# Shaping an antibody Fv against a phage protein

A tyrosine flanked by glutamines marks a loop on the target, a protein from an unclassified Caudoviricetes phage. The site spans this loop and neighboring strands and loops.

Target sequence: MELKTEIIHTDDICMIVRSGDINTYLVMDQYQNELGTVKFQNGSPVNGVTGMTLEAMIATCIYRLDALNQGQFKCDHNDIALDGLKSALYALNNRAQDRKERGVYDTENA

Starting antibody Fv: VH: QVQLLESGAELARPGASVKLSCKASGYTFTDGGYQWVRQRPGQGLEWIGAIEAKSGKTRYSQKFKGKATLTADTSSSTASMQLSSLASEDSAVYYCARVFKPDNYWGQGTSVTVSS VL: DIQMTQSPSSLSASLGGKVTITCKANQDISNRIAWYQHKPGKGPRLLIYYADLLHSGISSRFSGSGSGRDYSFSISNLEPEDAATYYCLQFVKEPYTFGGGTKLEIK

Folding the sequences together gives this model.
């Protein structure tokens, strides 16, 4: 089902615009110039790989935040954020494992 | 309330230069990107270029490189466009706009007439 | 440069009616299209951007749709204030370019 366009996030650097579905996101700067695109996998990868997983995005965030937390930007807020991200990745990995045990992994079946 | 007030009408001779101003109020000037567009008599709208107020970074349509120079002055909250080497085809109404996140606001336009 | 072919160039419609204007790009613009209203003596007013996203403070009588290269803009329940010239604009690739415009008259 096609969804109407929505600005889903704004901050001091960027604006995230989603149009069409929940898989493609435009990353725009404050002046609406394109900085990049985030694409999530659309449907089963047996029909072709089209984007990344939620797990991969979270893993990327963990790596980057951990790197920042090794230097002058180290703080308790970063520690809390890292714990949250790691907990989220753990939950998604468990969901993937549950789906494998039920034989529905890599399908569009719940 | 965000307002963009453009400078008054300009009458110029061929070969001269004019500087159009776009004064911003009701928001933080340096947050915005400022775009310039023109409309020649009986014609549609044309994009000229843009400037990021904070960095001073500019981008221009190739057609207007050498013709238009965009600047931003933080102390006066003013974006400006200088048009050089004026010719009759530069006679137009010139508009500025502020772009910031989802917001897009326009000035009322400045008429430039080039006549001998 | 990306060409935006806008049609019709003019149209006339009755109060309370509905009109639709189209823009076709000569390449995929991935919904980076905006629709502006322009009245003489005033600055352009942004109505719709990202193909179907209503700008803040704009009536839901205005709507947009489309994808790829083909986009549409509609005004429902026409009011006298809707008499204006309407332009599409692509903002995917510089120089940003406008369609030729559509002059709407309300009879």
């Amino acid at each position: 089902m096609e969804l109407k366009t929505e600005i889903i996030h704004t901050d001091d650097i960027c604006m995230i615009v989603r149009s069409g579905d929940i898989n493609t996101y435009l990353v725009m700067d404050q002046y609406q110039n394109e900085l990049g695109t985030v694409k999530f996998q659309n449907g089963s990868p047996v029909n072709g790989v089209t984007g990344m997983t939620l797990e991969a995005m979270i893993a990327t965030c963990i790596y980057r935040l951990d790197a920042l937390n090794q230097g002058q930007f180290k703080c308790d807020h970063n520690d809390i954020a890292l714990d949250g991200l790691k907990s989220a990745l753990y939950a998604l990995n468990n969901r993937a494992q549950d789906r494998k045990e039920r034989g529905v992994y890599d399908t569009e079946n719940a | 309330q965000v307002q963009l007030l453009e400078s008054g009408a300009e009458l110029a001779r061929p070969g001269a230069s004019v500087k159009l101003s776009c004064k911003a109020s009701g928001y933080t000037f340096t947050d915005g990107g400022y775009q310039w567009v023109r409309q020649r008599p009986g014609q549609g709208l044309e994009w000229i270029g843009a400037i990021e107020a904070k960095s001073g970074k500019t981008r221009y349509s190739q057609k207007f490189k050498g013709k238009a120079t965009l600047t931003a002055d933080t102390s006066s909250s003013t974006a400006s466009m200088q048009l050089s080497s004026l010719a009759s085809e530069d006679s137009a109404v010139y508009y500025c706009a502020r772009v910031f996140k989802p917001d897009n606001y326009w000035g009322q336009g400045t008429s430039v007439t080039v006549s001998s | 440069d990306i060409q935006m072919t806008q049609s019709p160039s003019s149209l006339s419609a009755s109060l309370g009616g509905k009109v639709t204007i189209t823009c076709k790009a000569n390449q995929d613009i991935s919904n980076r299209i905006a629709w502006y209203q322009h009245k003489p003596g005033k600055g352009p007013r942004l109505l719709i951007y990202y193909a179907d996203l209503l700008h803040s403070g704009i009536s839901s009588r205005f709507s947009g749709s489309g994808s790829g290269r083909d986009y549409s803009f509609s005004i429902s329940n026409l009011e006298p204030e809707d008499a204006a010239t309407y332009y599409c604009l692509q903002f995917v690739k510089e120089p940003y370019t406008f369609g030729g415009g559509t002059k709407l008259e309300i009879k």

All structures and binding outcomes here are computed, not measured. Numbering is sequential along each chain; residues labelled heavy or light belong to the antibody.

## Trial 1: heavy P102K

What happens when lysine replaces this CDR-H3 proline?

Prediction: The change is computed to be favorable. The proline only grazes target I7, M15 and Q32, and the lysine makes no steady contact. However, heavy K101 gains a salt bridge to target D12, and heavy D31 and F100 engage target Y31. Removing proline may let the loop settle differently. This becomes the current lead.

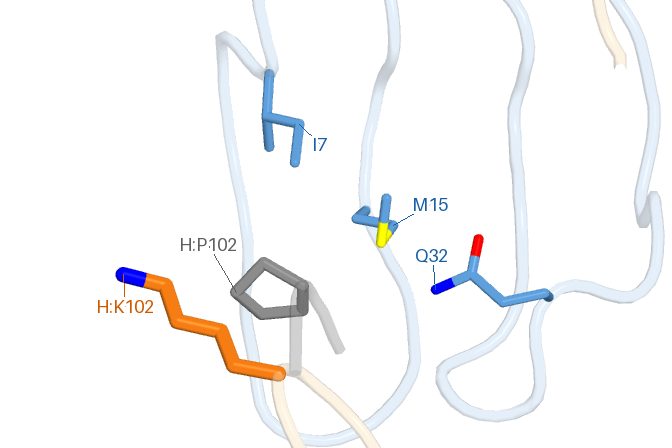
Heavy P102K near target I7, M15 and Q32, with the old side chain gray, the new one orange and target residues blue. Dashes in these pictures mark polar contacts in a single prediction; the text follows the consensus of the predictions, so the two can differ.

## Trial 2: light Y49T/D52H

How do threonine and histidine fare around CDR-L2?

Prediction: The modelled interaction gets weaker. Light D52 hydrogen-bonds to target T5 and its backbone, whereas histidine merely brushes target L3. Light 49 stays marginal with either side chain. The pose shifts and the salt bridge to target D12 disappears, perhaps because an anchor is lost. The current lead stands.

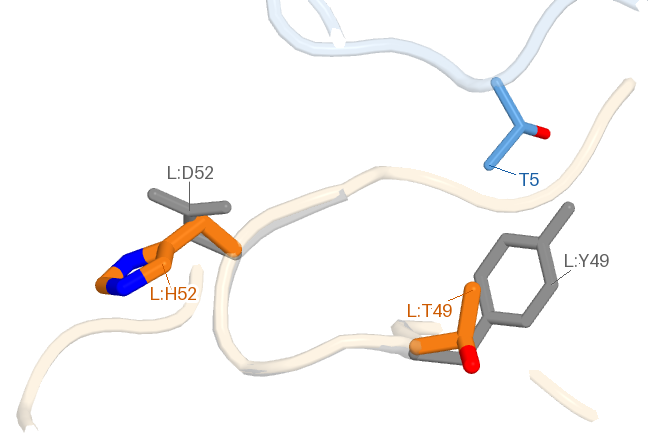
Light Y49T/D52H near target T5, with the old binder laid onto the new pose.

## Trial 3: heavy G33D, light Y50Q

What follows from adding an acid and exchanging a ring for an amide?

Prediction: A large predicted loss, with no reliable pose. In the current lead, light Y50 covers target M15, V17, L26 and M28, a hydrophobic patch that glutamine probably suits poorly. Aspartate beside target Y31 could also contribute. Neither change is kept.

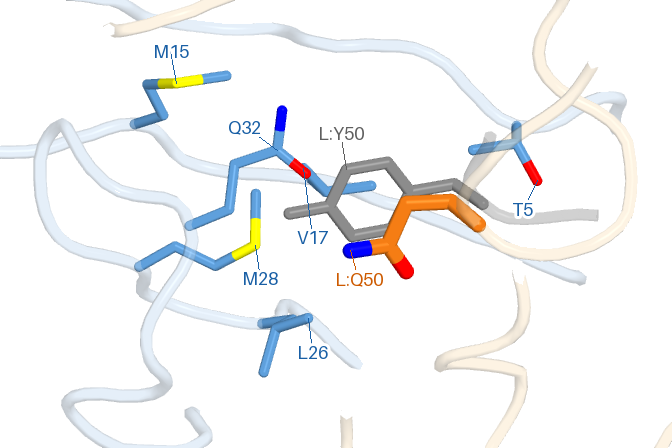
Light Y50Q with target T5, M15, V17, L26, M28 and Q32.

## Trial 4: heavy G32W/V99F

What do larger aromatics do beside target Y31?

Prediction: They are predicted to impair binding severely. Heavy G32 originally skims that tyrosine and heavy V99 rests against it. Crowding is plausible, but the variant yields no trustworthy pose to confirm it, and is dropped.

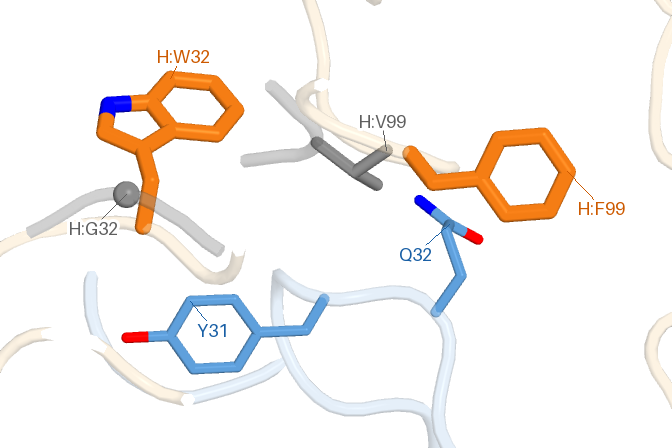
Heavy G32W/V99F near target Y31 and Q32, with the variant laid onto the earlier pose.

## Trial 5: heavy F100Y, light N31Y/Y96W

How does this set of aromatic substitutions compare?

Prediction: The modelled interaction gets stronger. Light N31 hardly reaches target S19; tyrosine packs against it and hydrogen-bonds to target E2. Light W96 trades a hydrogen bond to target N33 for packing on Q32. Heavy Y100 keeps target Q30 but loses Y31. Broader light-chain packing may help, though no change is isolated. All three enter the current lead.

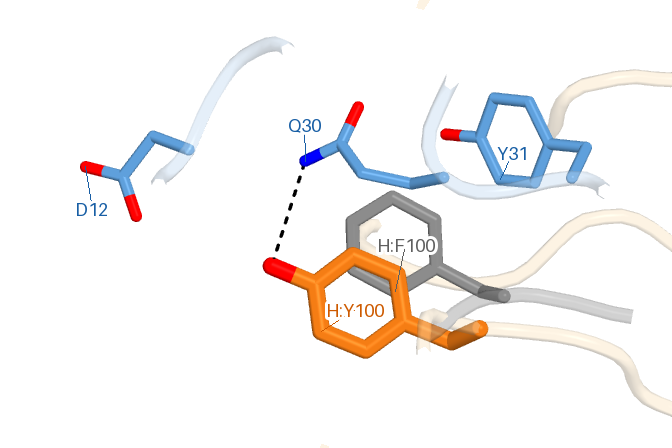
Heavy F100Y with target D12, Q30 and Y31.

## Trial 6: heavy G33Y/E52R, light S30T

What comes of a charge reversal with two accompanying changes?

Prediction: The combination is computed to be unfavorable. Arginine turns a like-charge pairing with target D29 into a salt bridge, heavy Y33 packs on target Y31, and light 30 remains peripheral. Heavy D31 loses its backbone hydrogen bond to target Y31, but so do some neutral variants, leaving the result unexplained. The current lead stays.

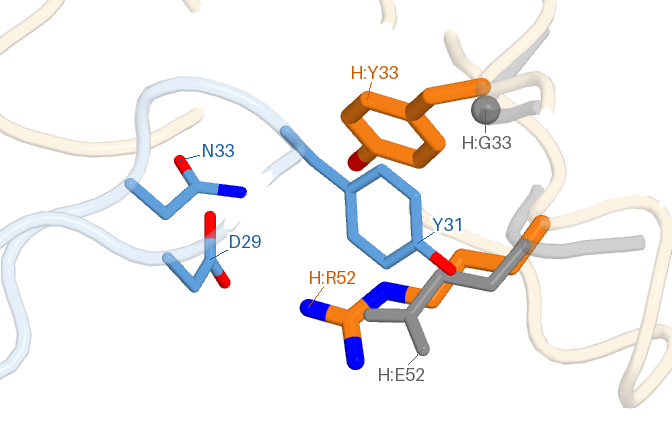
Heavy G33Y/E52R with target D29, Y31 and N33.

## Trial 7: light Y49N/V92L

What about a smaller framework residue and a longer one in CDR-L3?

Prediction: The pair is predicted to improve binding. Asparagine hydrogen-bonds to target Q32, which the tyrosine only grazed, while light Y50 lets go of Q32. Leucine reaches target E34, where valine had no steady contact, and light R32 gains a hydrogen bond to the target G36 backbone. Either change could be responsible; both join the current lead.

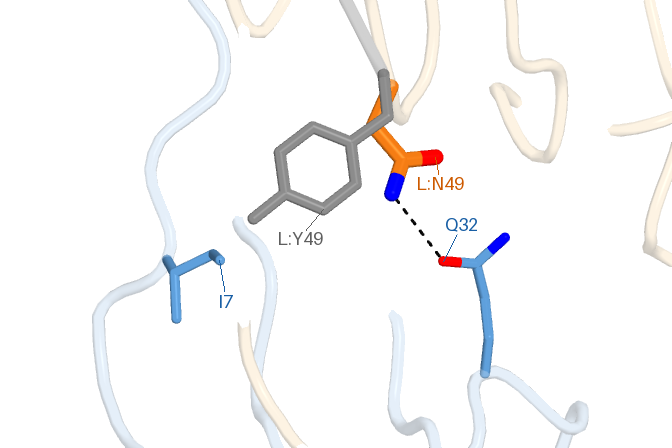
Light Y49N with target I7 and Q32.

## Trial 8: heavy K101R

Does the kind of positive side chain matter here?

Prediction: The modelled interaction is essentially unchanged. Arginine preserves lysine's packing on target T10, salt bridge to D12 and backbone pairing with Q30. Extra hydrogen bonds to target Q30 and the D11 backbone bring no clear advantage, suggesting either base serves. Lysine stays.

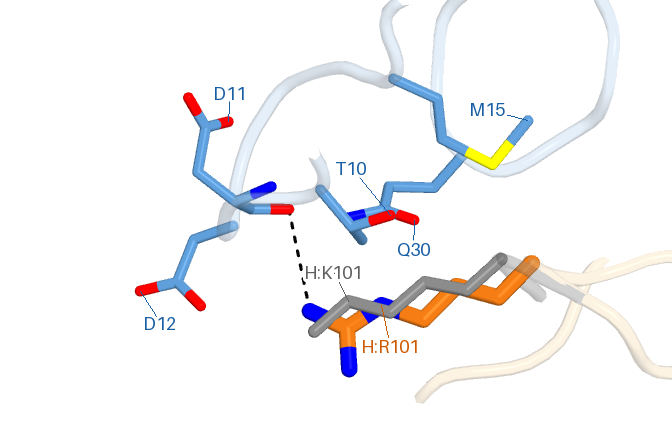
Heavy K101R with target T10, D11, D12, M15 and Q30.

## Trial 9: light Y31R/Y50N

Can polar side chains stand in for these tyrosines?

Prediction: Binding is predicted to be greatly impaired. Light R31 exchanges packing on target S19, G20 and L26 for a hydrogen bond to T5. Light N50 retains only V17 of the target's hydrophobic patch. Lost ring coverage is the likely cost, and both tyrosines remain.

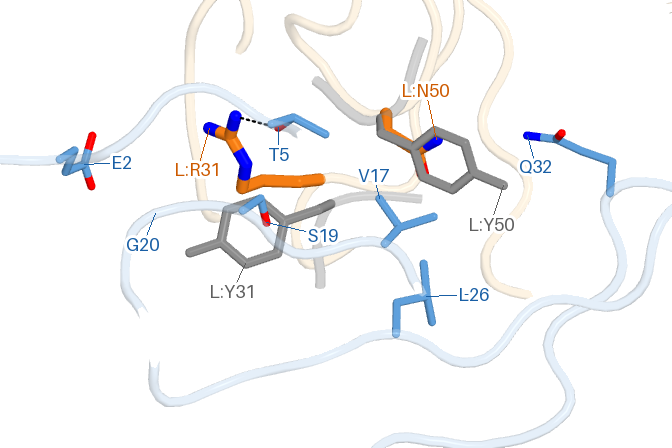
Light Y31R/Y50N with target T5, V17, S19, G20 and L26.

## Trial 10: heavy G33A/K101R

How does the arginine behave alongside an added methyl group?

Prediction: The pair is computed to be about neutral. Alanine packs on target Y31, which glycine only skims. Arginine keeps the salt bridge to target D12 and reaches M15, while heavy R59 leaves target N33. The current lead is retained.

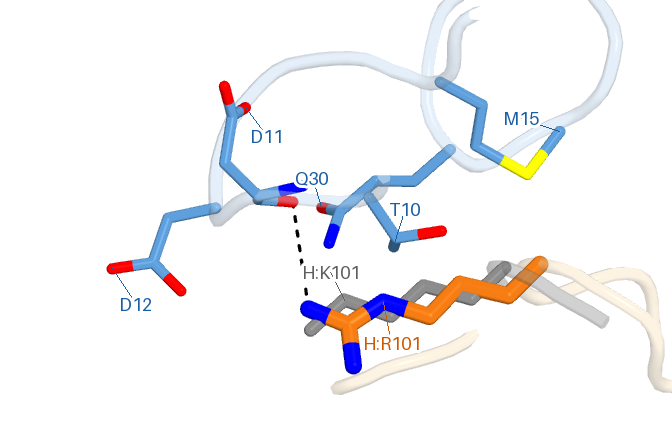
Heavy K101R with target T10, D11, D12, M15 and Q30.

## Trial 11: heavy G32I/Y100D, light F91N

What if two CDR3 rings become polar and a glycine becomes isoleucine?

Prediction: The modelled interaction gets much weaker. Light F91 packs on target M28 and Q32; asparagine holds neither. Heavy D100 gives up packing on target Q30 for a backbone hydrogen bond to Q32, and heavy I32 adds no firm contact. Losing the rings probably matters. The set is discarded.

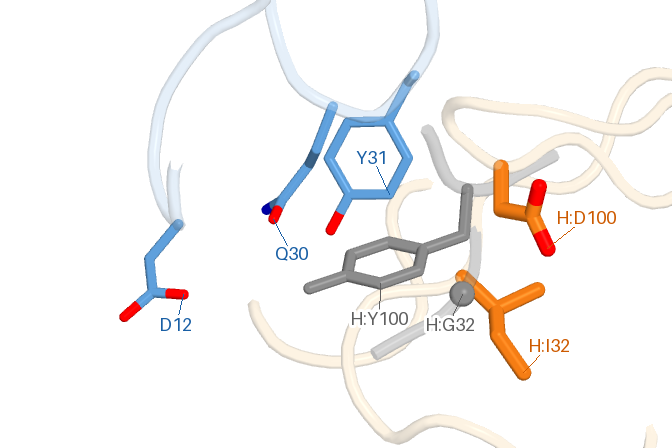
Heavy G32I/Y100D with target D12, Q30 and Y31.

## Trial 12: heavy V99L, light F91Y

What is the effect of two conservative substitutions?

Prediction: They are computed to be strongly unfavorable. Leucine only brushes target Y31, against which valine packed. Light Y91 keeps target M28 but loses Q32. The fit here may be too close for an extra methylene or hydroxyl, so the current lead stands.

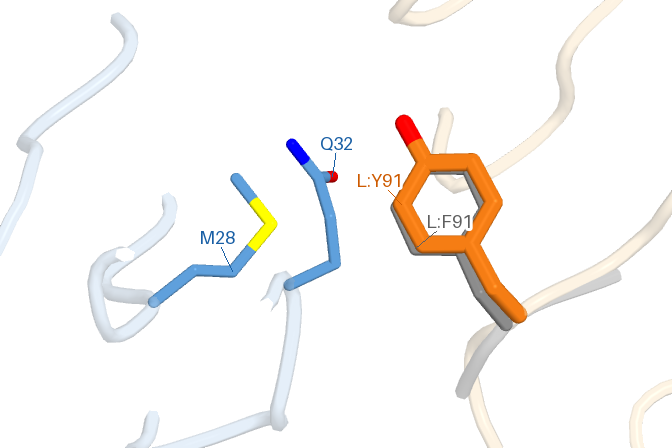
Light F91Y with target M28 and Q32.

## Trial 13: heavy R59K, light W96I

How do lysine and isoleucine fare near target Q32 and N33?

Prediction: There is no clear predicted gain or loss. Lysine hydrogen-bonds to target N33, where arginine packed, while isoleucine abandons tryptophan's contact with target Q32. These positions may be tolerant, or the effects may cancel. Neither change is adopted.

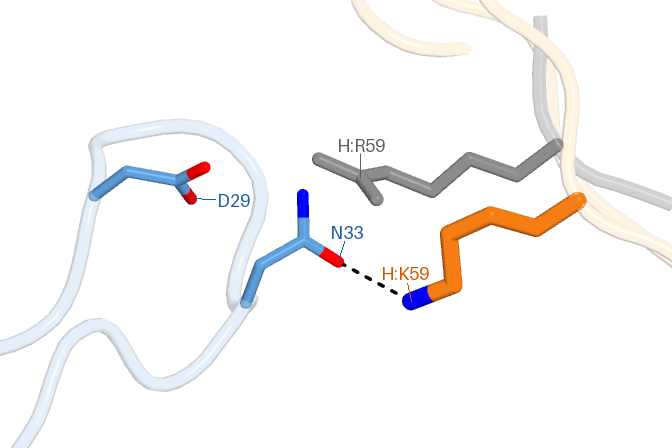
Heavy R59K with target D29 and N33.

## Trial 14: heavy G33S, light N49D/Y50P

What happens with proline in CDR-L2, an acid beside it and serine in CDR-H1?

Prediction: The predicted loss is large. Light D49 still hydrogen-bonds to target Q32, and heavy S33 packs on target Y31. Proline touches target T5 and V17 but loses M15, L26 and M28. It also lacks a backbone NH, and the backbone hydrogen bond to T5 disappears, making it the likeliest cause. Nothing carries forward.

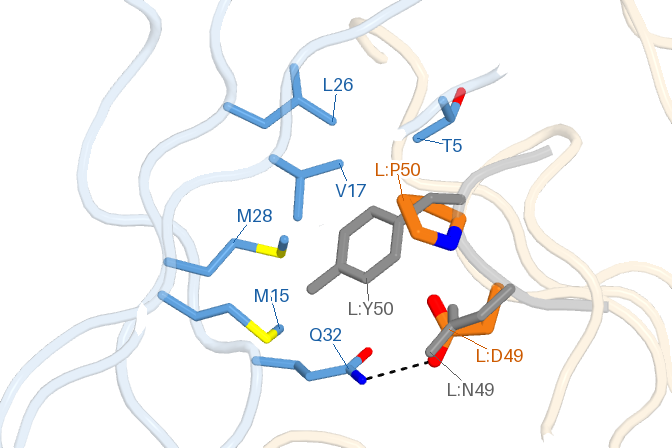
Light N49D/Y50P with target T5, M15, V17, L26, M28 and Q32.

## Trial 15: heavy G33A

What does this alanine do alone?

Prediction: Predicted binding stays about level. The methyl group adds packing on target Y31, while heavy D31 loses its backbone hydrogen bond to that residue. Alanine seems tolerated without helping, and glycine stays.

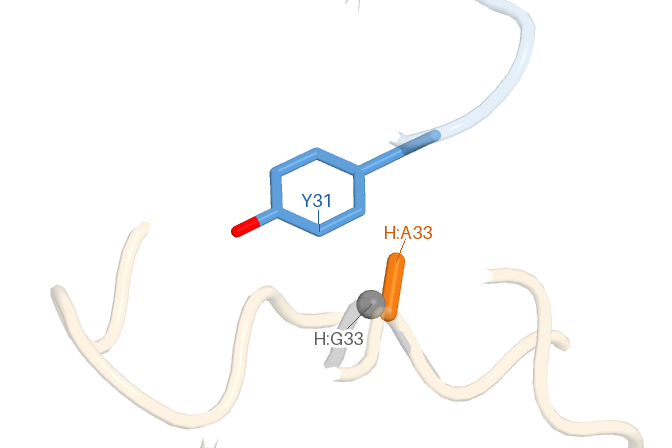
Heavy G33A beside target Y31.

## Trial 16: heavy V99I, light D52E/L92V

How does adding or removing a single carbon at each position play out?

Prediction: The changes are predicted to impair binding. Heavy I99 packs on target Q32 instead of Y31. Light E52 keeps a hydrogen bond to target T5 but loses the one to its backbone, and light V92 no longer reaches target E34. These mismatches may add up; the current lead holds.

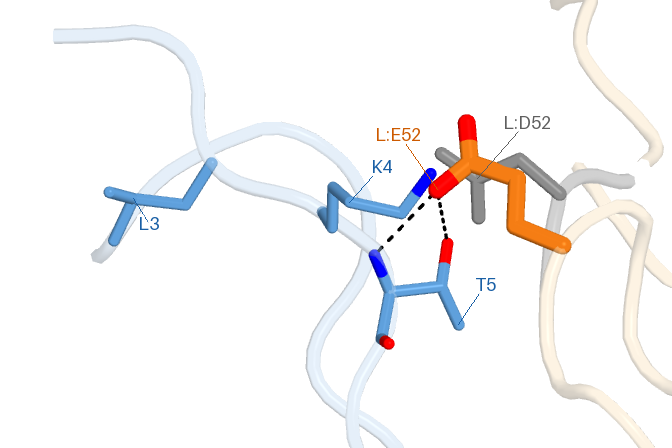
Light D52E with target L3, K4 and T5.

## Trial 17: heavy D31Q/V99Y, light Y31T

What if the heavy chain gains a tyrosine and a glutamine while the light chain loses a tyrosine?

Prediction: The result is a predicted loss. Heavy Y99 packs on target Y31 and Q32, but heavy Q31 makes no steady contact. Light T31 replaces broad packing with a hydrogen bond to target S19, and light R32 loses target M28 and G36. A looser light-chain grip may explain it. The variant is set aside.

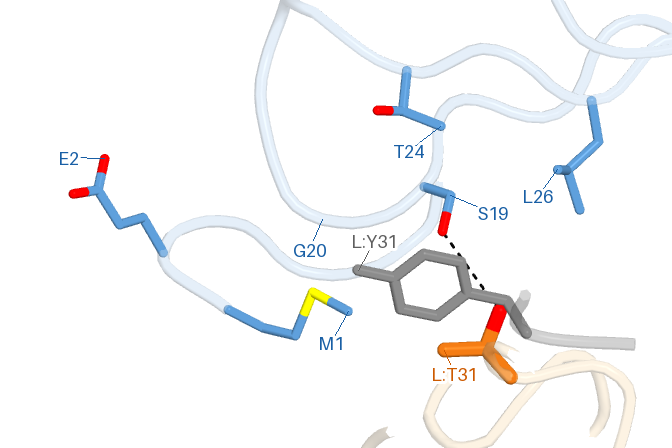
Light Y31T with target S19, G20, T24 and L26.

## Trial 18: heavy Y100H, light D52T/L53I

How do histidine in CDR-H3 and branched residues in CDR-L2 compare?

Prediction: The modelled interaction hardly changes. Light T52 preserves aspartate's hydrogen bonds to target T5, suggesting that charge is dispensable here. Light I53 keeps leucine's packing on target T5 and I7 and adds E6, while heavy H100 loosens contact with target Q30. The current lead remains.

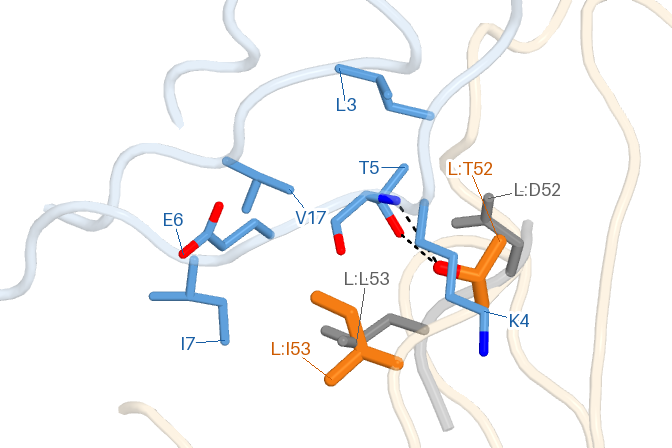
Light D52T/L53I with target L3, K4, T5, E6, I7 and V17.

## The final design

The best design comes from trial 7 and carries heavy F100Y/P102K and light N31Y/Y49N/V92L/Y96W. Its predicted binding is far stronger than the starting design's, although the modelled interface is only moderately confident.

Final sequences: VH: QVQLLESGAELARPGASVKLSCKASGYTFTDGGYQWVRQRPGQGLEWIGAIEAKSGKTRYSQKFKGKATLTADTSSSTASMQLSSLASEDSAVYYCARVYKKDNYWGQGTSVTVSS VL: DIQMTQSPSSLSASLGGKVTITCKANQDISYRIAWYQHKPGKGPRLLINYADLLHSGISSRFSGSGSGRDYSFSISNLEPEDAATYYCLQFLKEPWTFGGGTKLEIK

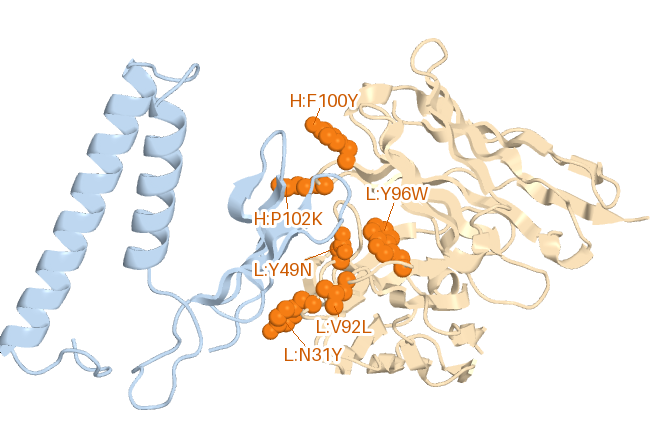
The final complex, with the target pale blue, the binder pale orange and side chains that differ from the start as orange spheres.

## What this target wants

The predictions favor aromatic cover across the target's strands: light Y50 on M15, V17, L26 and M28, light Y31 around S19, and light F91 on M28 and Q32. Every replacement of these rings accompanies a predicted loss, though always alongside other changes.

Around that core, they favor a short hydrogen-bonding residue at light 52 for target T5, lysine or arginine at heavy 101 for target D12, and lysine over proline at heavy 102. Light R32 pairs with target E34 in the model, and light N49 and L92 are favorable together.

Beside target Y31, the predictions favor compact residues: glycine at heavy 32, glycine or alanine at heavy 33, and valine at heavy 99. They argue against adding bulk there, or trading broad ring packing for isolated polar contacts.